A glutamate on a helix of the target, a bacterial toxin 44 domain-containing protein from Gammaproteobacteria, placed a negative charge beside the nonpolar residues of the site studied here. A nanobody modelled against this site was edited in steps, each made on the best design so far. All structures and effects on binding were computed, and none was measured.

Target sequence: MAVPLMPPGVSTLENMAISQSKRIHLKPGSAFAYSWFESQVRAAGPWSYKKQRRQYEAFGNFNYGATGTVLGIPENVLLRAAGVAQTIARTTRPDFGSWWGGEPFGDDPRDQYWIRRGIEYAISQGH

Starting nanobody: EVQLVESGGGVVQPGGSLRLSCAASGFTLSTNLLYWYRQAAGIERELIAAIFINGFTSRVDSVKGRFTISRDNSENTMYLQMNSLRAEDTGLYYCARREIDLREDRFPPGPSSWGQGTLVTVSS

Residues were numbered sequentially along each chain, not by an antibody scheme. The glutamate, Glu14, initially met the binder's Tyr35 in CDR1, Leu47 in the framework and Arg98 in CDR3. CDR2 covered target Gln20 and the C-terminal residues Gln125 to His127, while CDR3 extended over Ile18, Lys22 and Trp36.

The first step combined Phe52Trp in CDR2 with Arg98His and scored far below the start. Phe52 had rested against target Met16, Ala17, Gln20 and His127, and Arg98 had formed a salt bridge with Glu14. The variant could not be placed reliably. Tryptophan may have been too bulky, or the short, mostly neutral histidine a poor partner for glutamate, but the two effects were not separated.

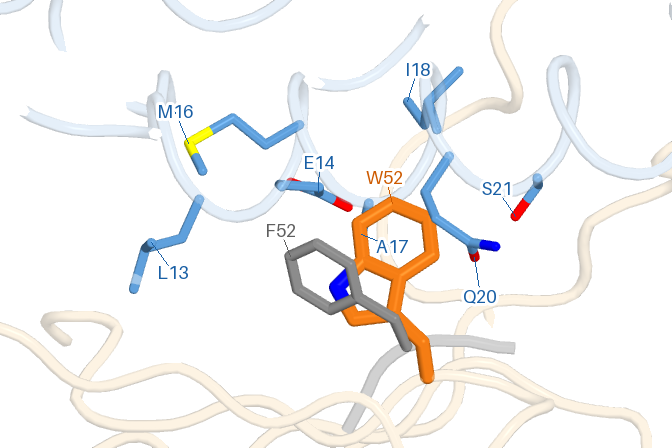
Phe52Trp, overlaid on the earlier pose near target Met16, Ala17 and Gln20, with the old side chain gray, the new one orange and target residues blue. These views use one predicted model apiece and draw its polar contacts as dashes; only those that persist from model to model count as bonds in the text.

Tyr35Arg brought a large predicted loss. The tyrosine had lain against target Glu14, and its replacement left no dependable model of the complex. Although arginine complements glutamate in charge, it may have fitted poorly so near the binder's Arg98.

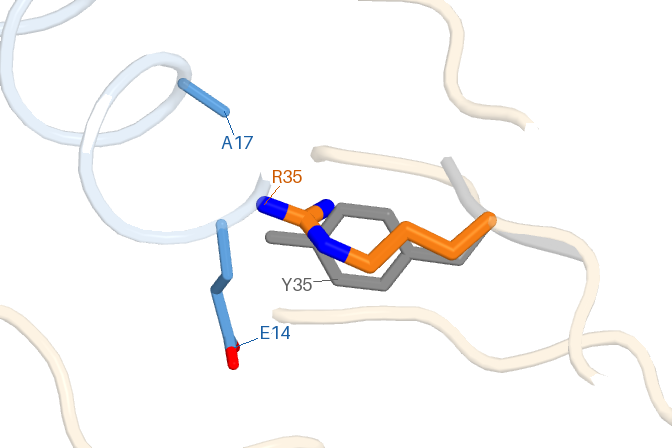
Tyr35Arg, overlaid on the earlier pose, with target Glu14 and Ala17.

With Arg106Gln in CDR3, predicted binding was essentially unchanged. Arginine had leaned on target Pro46, whereas glutamine only grazed Ser39, Gln40 and Pro46, and binder Ile53 lost its backbone hydrogen bond to Gln20. The arginine's packing apparently contributed little, and the edit was not kept.

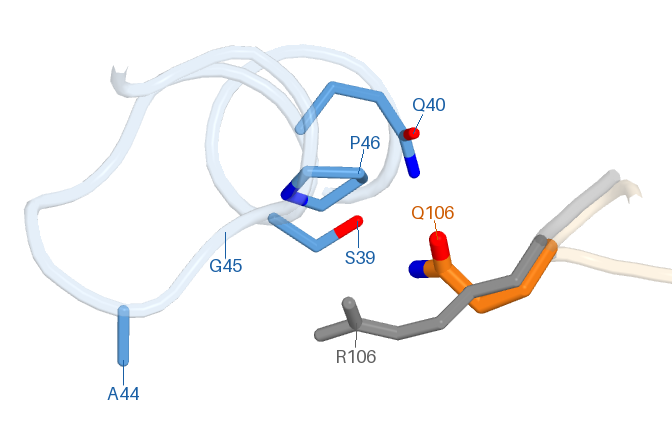
Arg106Gln with target Ser39, Gln40 and Pro46.

The Phe52Met variant was predicted to bind worse than the start. A flexible chain replaced the ring that had covered target Met16, Ala17, Gln20 and His127, and the binder's placement became uncertain. Hydrophobic character alone did not seem sufficient here.

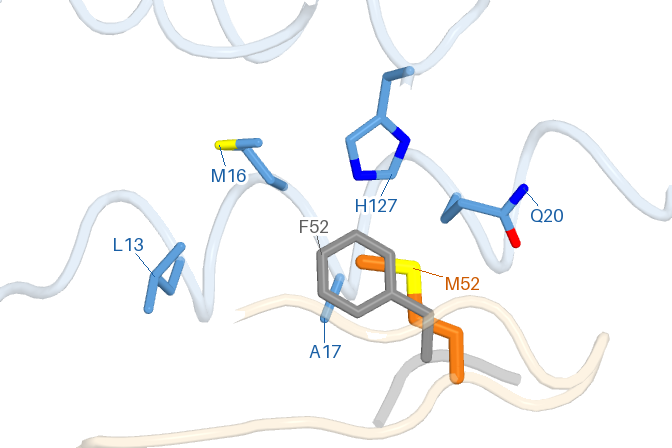
Phe52Met with target Met16, Ala17, Gln20 and His127.

Phe52Leu together with Arg103Ser scored below the start. Arg103, in CDR3, had only brushed target Lys22, which made the more extensive packing at position 52 the likelier source of the loss. Without a reliable structure or separate variants, neither edit could be singled out.

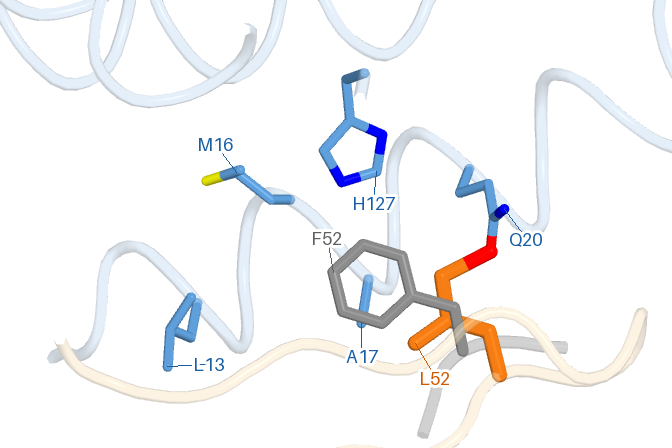
Phe52Leu with target Met16, Ala17, Gln20 and His127.

The predicted effect of Arg59His in CDR2 was neutral. Both residues hydrogen-bonded to target Gln125 through the backbone, which probably explained the tolerance. Elsewhere, binder Lys64 gained a hydrogen bond to the backbone of Ser124, and binder Leu33 lost contact with Ile18. The start remained the best design so far.

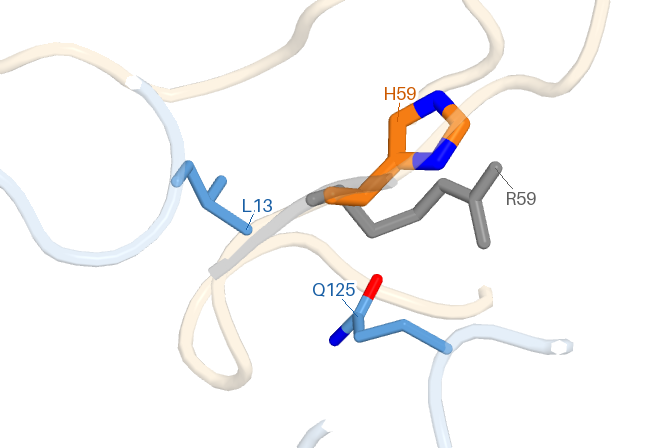
Arg59His with target Leu13 and Gln125.

Phe107Ala in CDR3 weakened predicted binding. The ring had lain across target Ile18 and Lys22, and the alanine variant had no well-defined placement. A methyl group was presumably too small to cover the isoleucine and the hydrocarbon stretch of the lysine.

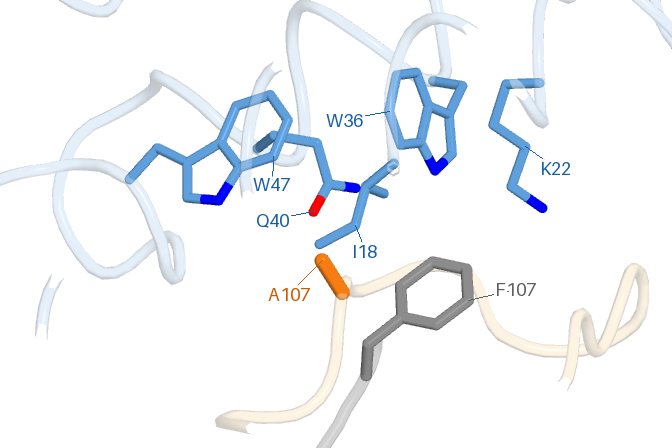
Phe107Ala with target Ile18, Lys22 and Trp36.

Arg98Lys scored above the start and was carried forward. Lysine kept the salt bridge to target Glu14 but gave up arginine's contact with Ile18, as did binder Leu33. New hydrogen bonds joined binder Ser58 to His127 and the backbone of binder Gly110 to Glu14. The smaller charged group may have let CDR3 settle more closely around the glutamate.

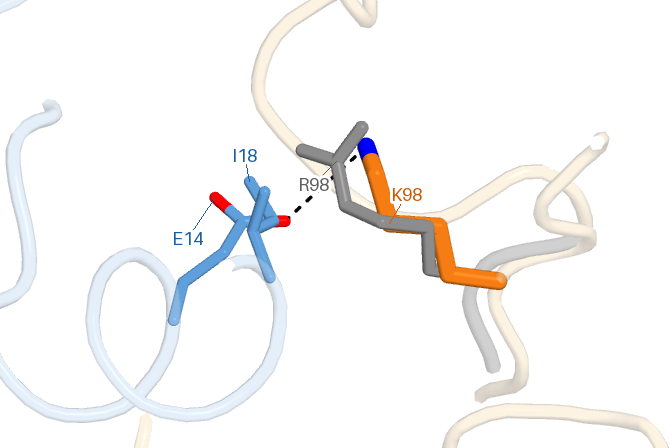
Arg98Lys with target Glu14 and Ile18.

Pairing Leu102Asn with Arg106Ile in CDR3 gave a predicted loss against the Lys98 design. Asn102 retained the backbone hydrogen bond to target Lys22 and added a hydrogen bond to His25, but lacked leucine's packing against Ser21. Ile106 still touched Pro46 and removed a positive charge from the vicinity of target Arg42. These apparent benefits may have been outweighed by lost nonpolar contact, although the step isolated neither edit.

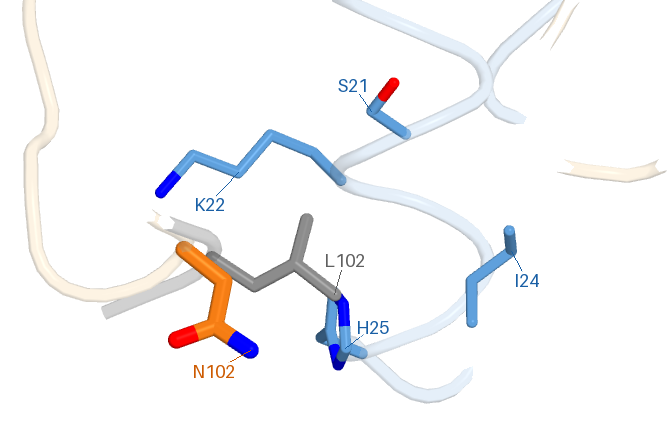
Leu102Asn with target Ser21, Lys22 and His25.

For Pro111Tyr in CDR3, the predicted effect was strongly negative. Proline had made only marginal contact with target Glu14, so lost contacts did not explain the result, and the variant yielded no trustworthy complex. The rigid proline may have shaped the loop, or the tyrosine may have lacked room.

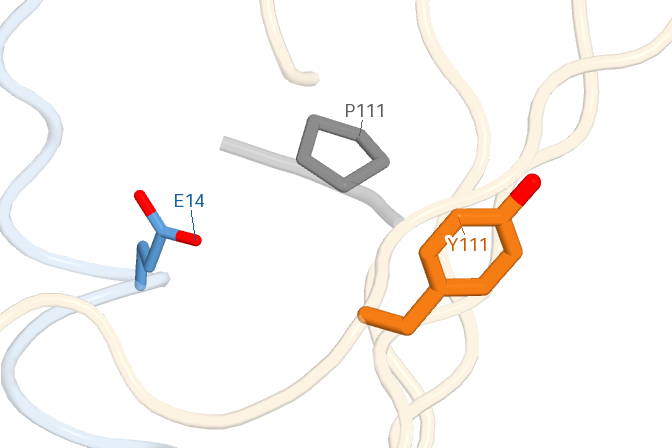
Pro111Tyr, overlaid on the earlier pose, with target Glu14.

A step combining Tyr35Met and Leu102Asn scored below the best design so far. Tyr35 had been hydrogen-bonded to target Glu14, whereas methionine made no persistent contact. Asn102 again traded packing against Ser21 for a hydrogen bond to His25. Binder Ile100 gained contact with Ile18 and Ser21, while binder Leu47 lost Ser11 and Glu14. Both variants containing Asn102 had now fared worse, which cast suspicion on it, but removing the tyrosine hydroxyl was also a plausible cause.

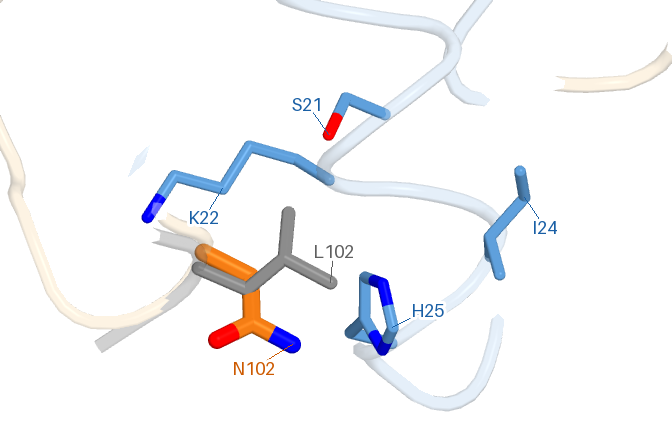
Leu102Asn with target Ser21, Lys22, Ile24 and His25.

Ile53Leu and Phe56Met, made together in CDR2, strengthened predicted binding, and both were retained. Ile53 had touched target Ile24, and leucine added contact with Ser21 and a backbone hydrogen bond to Gln20. Met56 reached Gly126 as well as His127, against which the phenylalanine had rested. Binder Ala50 also met Leu13, though Tyr35 lost its hydrogen bond to Glu14. The reshaped nonpolar side chains may have followed the surface better, with the credit belonging to the pair.

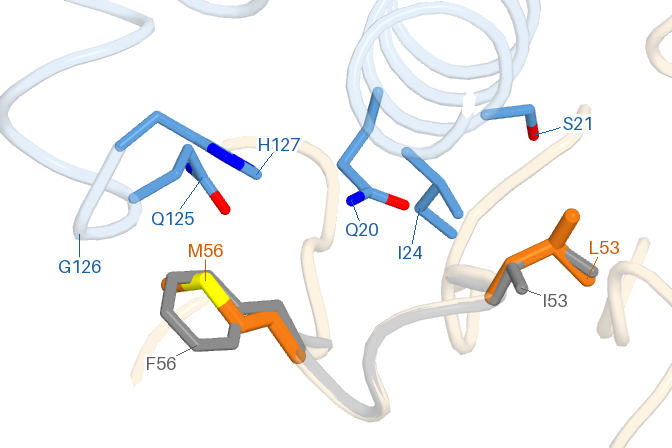
Ile53Leu and Phe56Met with target Gln20, Ser21, Ile24, Gly126 and His127.

On that background, Phe52Ala produced a predicted gain and was carried forward. Alanine kept contact with target Ala17 and Gln20 while giving up Leu13, Met16 and His127, and binder Leu47, Ala50 and Leu53 also lost some packing. In exchange, hydrogen bonds formed from binder Tyr35 to Glu14, from the Leu53 backbone to Ser21, and from Asn54 to the backbone of Gln20. A very small residue may have allowed a closer approach that methionine, leucine and tryptophan did not, although those had been tried before the edits at positions 53, 56 and 98.

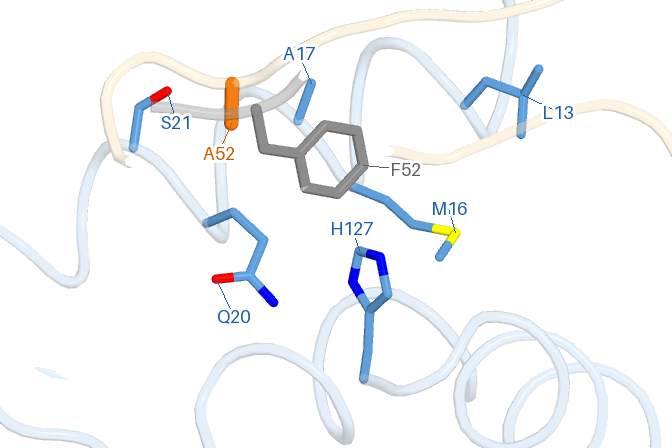
Phe52Ala with target Ala17, Gln20, Ser21 and His127.

Leu33Lys in CDR1 was predicted to bind far worse than the Ala52 design. Leucine had sat against target Ala17, and no convincing arrangement emerged with lysine. Burying a charge against this nonpolar patch was probably costly, even with Glu14 on the same helix.

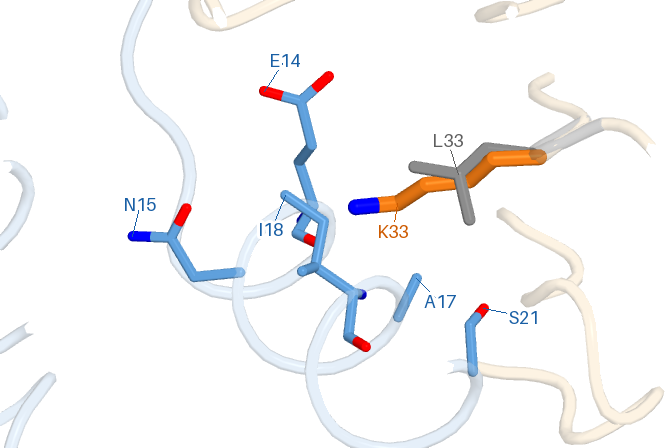
Leu33Lys, overlaid on the earlier pose, with target Glu14, Ala17 and Ile18.

The CDR3 pair Pro109Met and Gly110Phe scored far below the best design so far. Pro109 had only skimmed target Gly9 and Glu14, but the Gly110 backbone had hydrogen-bonded to Glu14. The variant's position on the target was unresolved. Proline and glycine have unusual backbone preferences, so a larger residue at either position could have distorted this part of the loop.

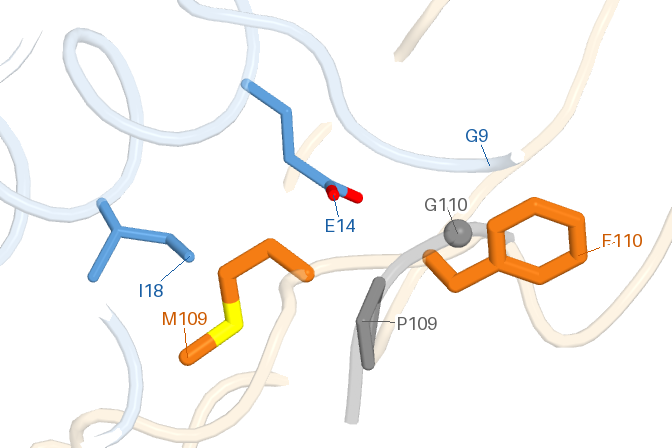
Pro109Met and Gly110Phe, overlaid on the earlier pose, with target Gly9, Glu14 and Ile18.

Asp105Lys in CDR3 left predicted binding about level and was not adopted. Lysine preserved the backbone hydrogen bonds to target Trp36 and Gln40, along with the packing against Trp36. The charge reversal was probably tolerated because those contacts did not depend on charge.

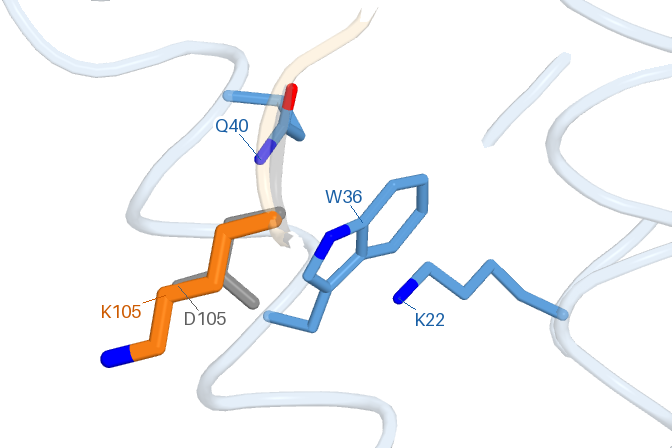
Asp105Lys with target Lys22, Trp36 and Gln40.

The best design overall carried Phe52Ala, Ile53Leu, Phe56Met and Arg98Lys. It was predicted to bind far better than the start, and its interface was modelled with confidence.

Final nanobody: EVQLVESGGGVVQPGGSLRLSCAASGFTLSTNLLYWYRQAAGIERELIAAIALNGMTSRVDSVKGRFTISRDNSENTMYLQMNSLRAEDTGLYYCARKEIDLREDRFPPGPSSWGQGTLVTVSS

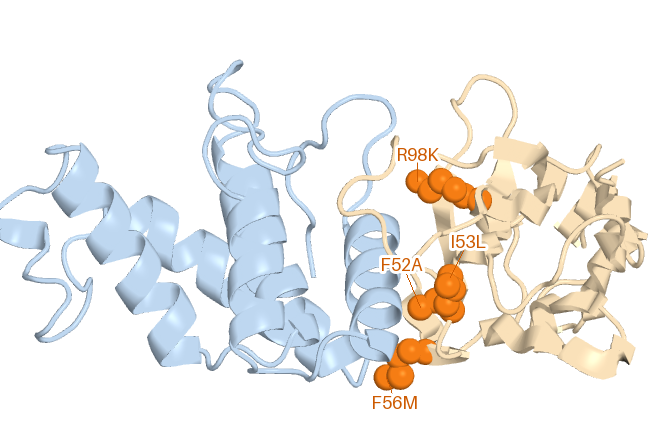
The whole final complex, with the target pale blue, the binder pale orange and the side chains that differ from the start as orange spheres.

Taken together, the predictions favored a binder that surrounded target Glu14 with a lysine at position 98, a tyrosine at 35 and the backbone of a glycine at 110. Further along the helix they favored nonpolar cover, with binder Leu33 on Ala17, Phe107 on Ile18 and Lys22, and probably Leu102 between Ser21 and His25. In CDR2, the preferred combination was a small alanine at 52 with leucine at 53 and methionine at 56, amid hydrogen bonds to target Gln20, Ser21 and the C-terminus. Binder positions 59 and 105, which bonded through the backbone, each tolerated a different side chain, as did 106. The predictions argued against positive charge at 33 or 35, against shrinking Phe107 to alanine, and against bulky replacements in the stretch from Pro109 to Pro111.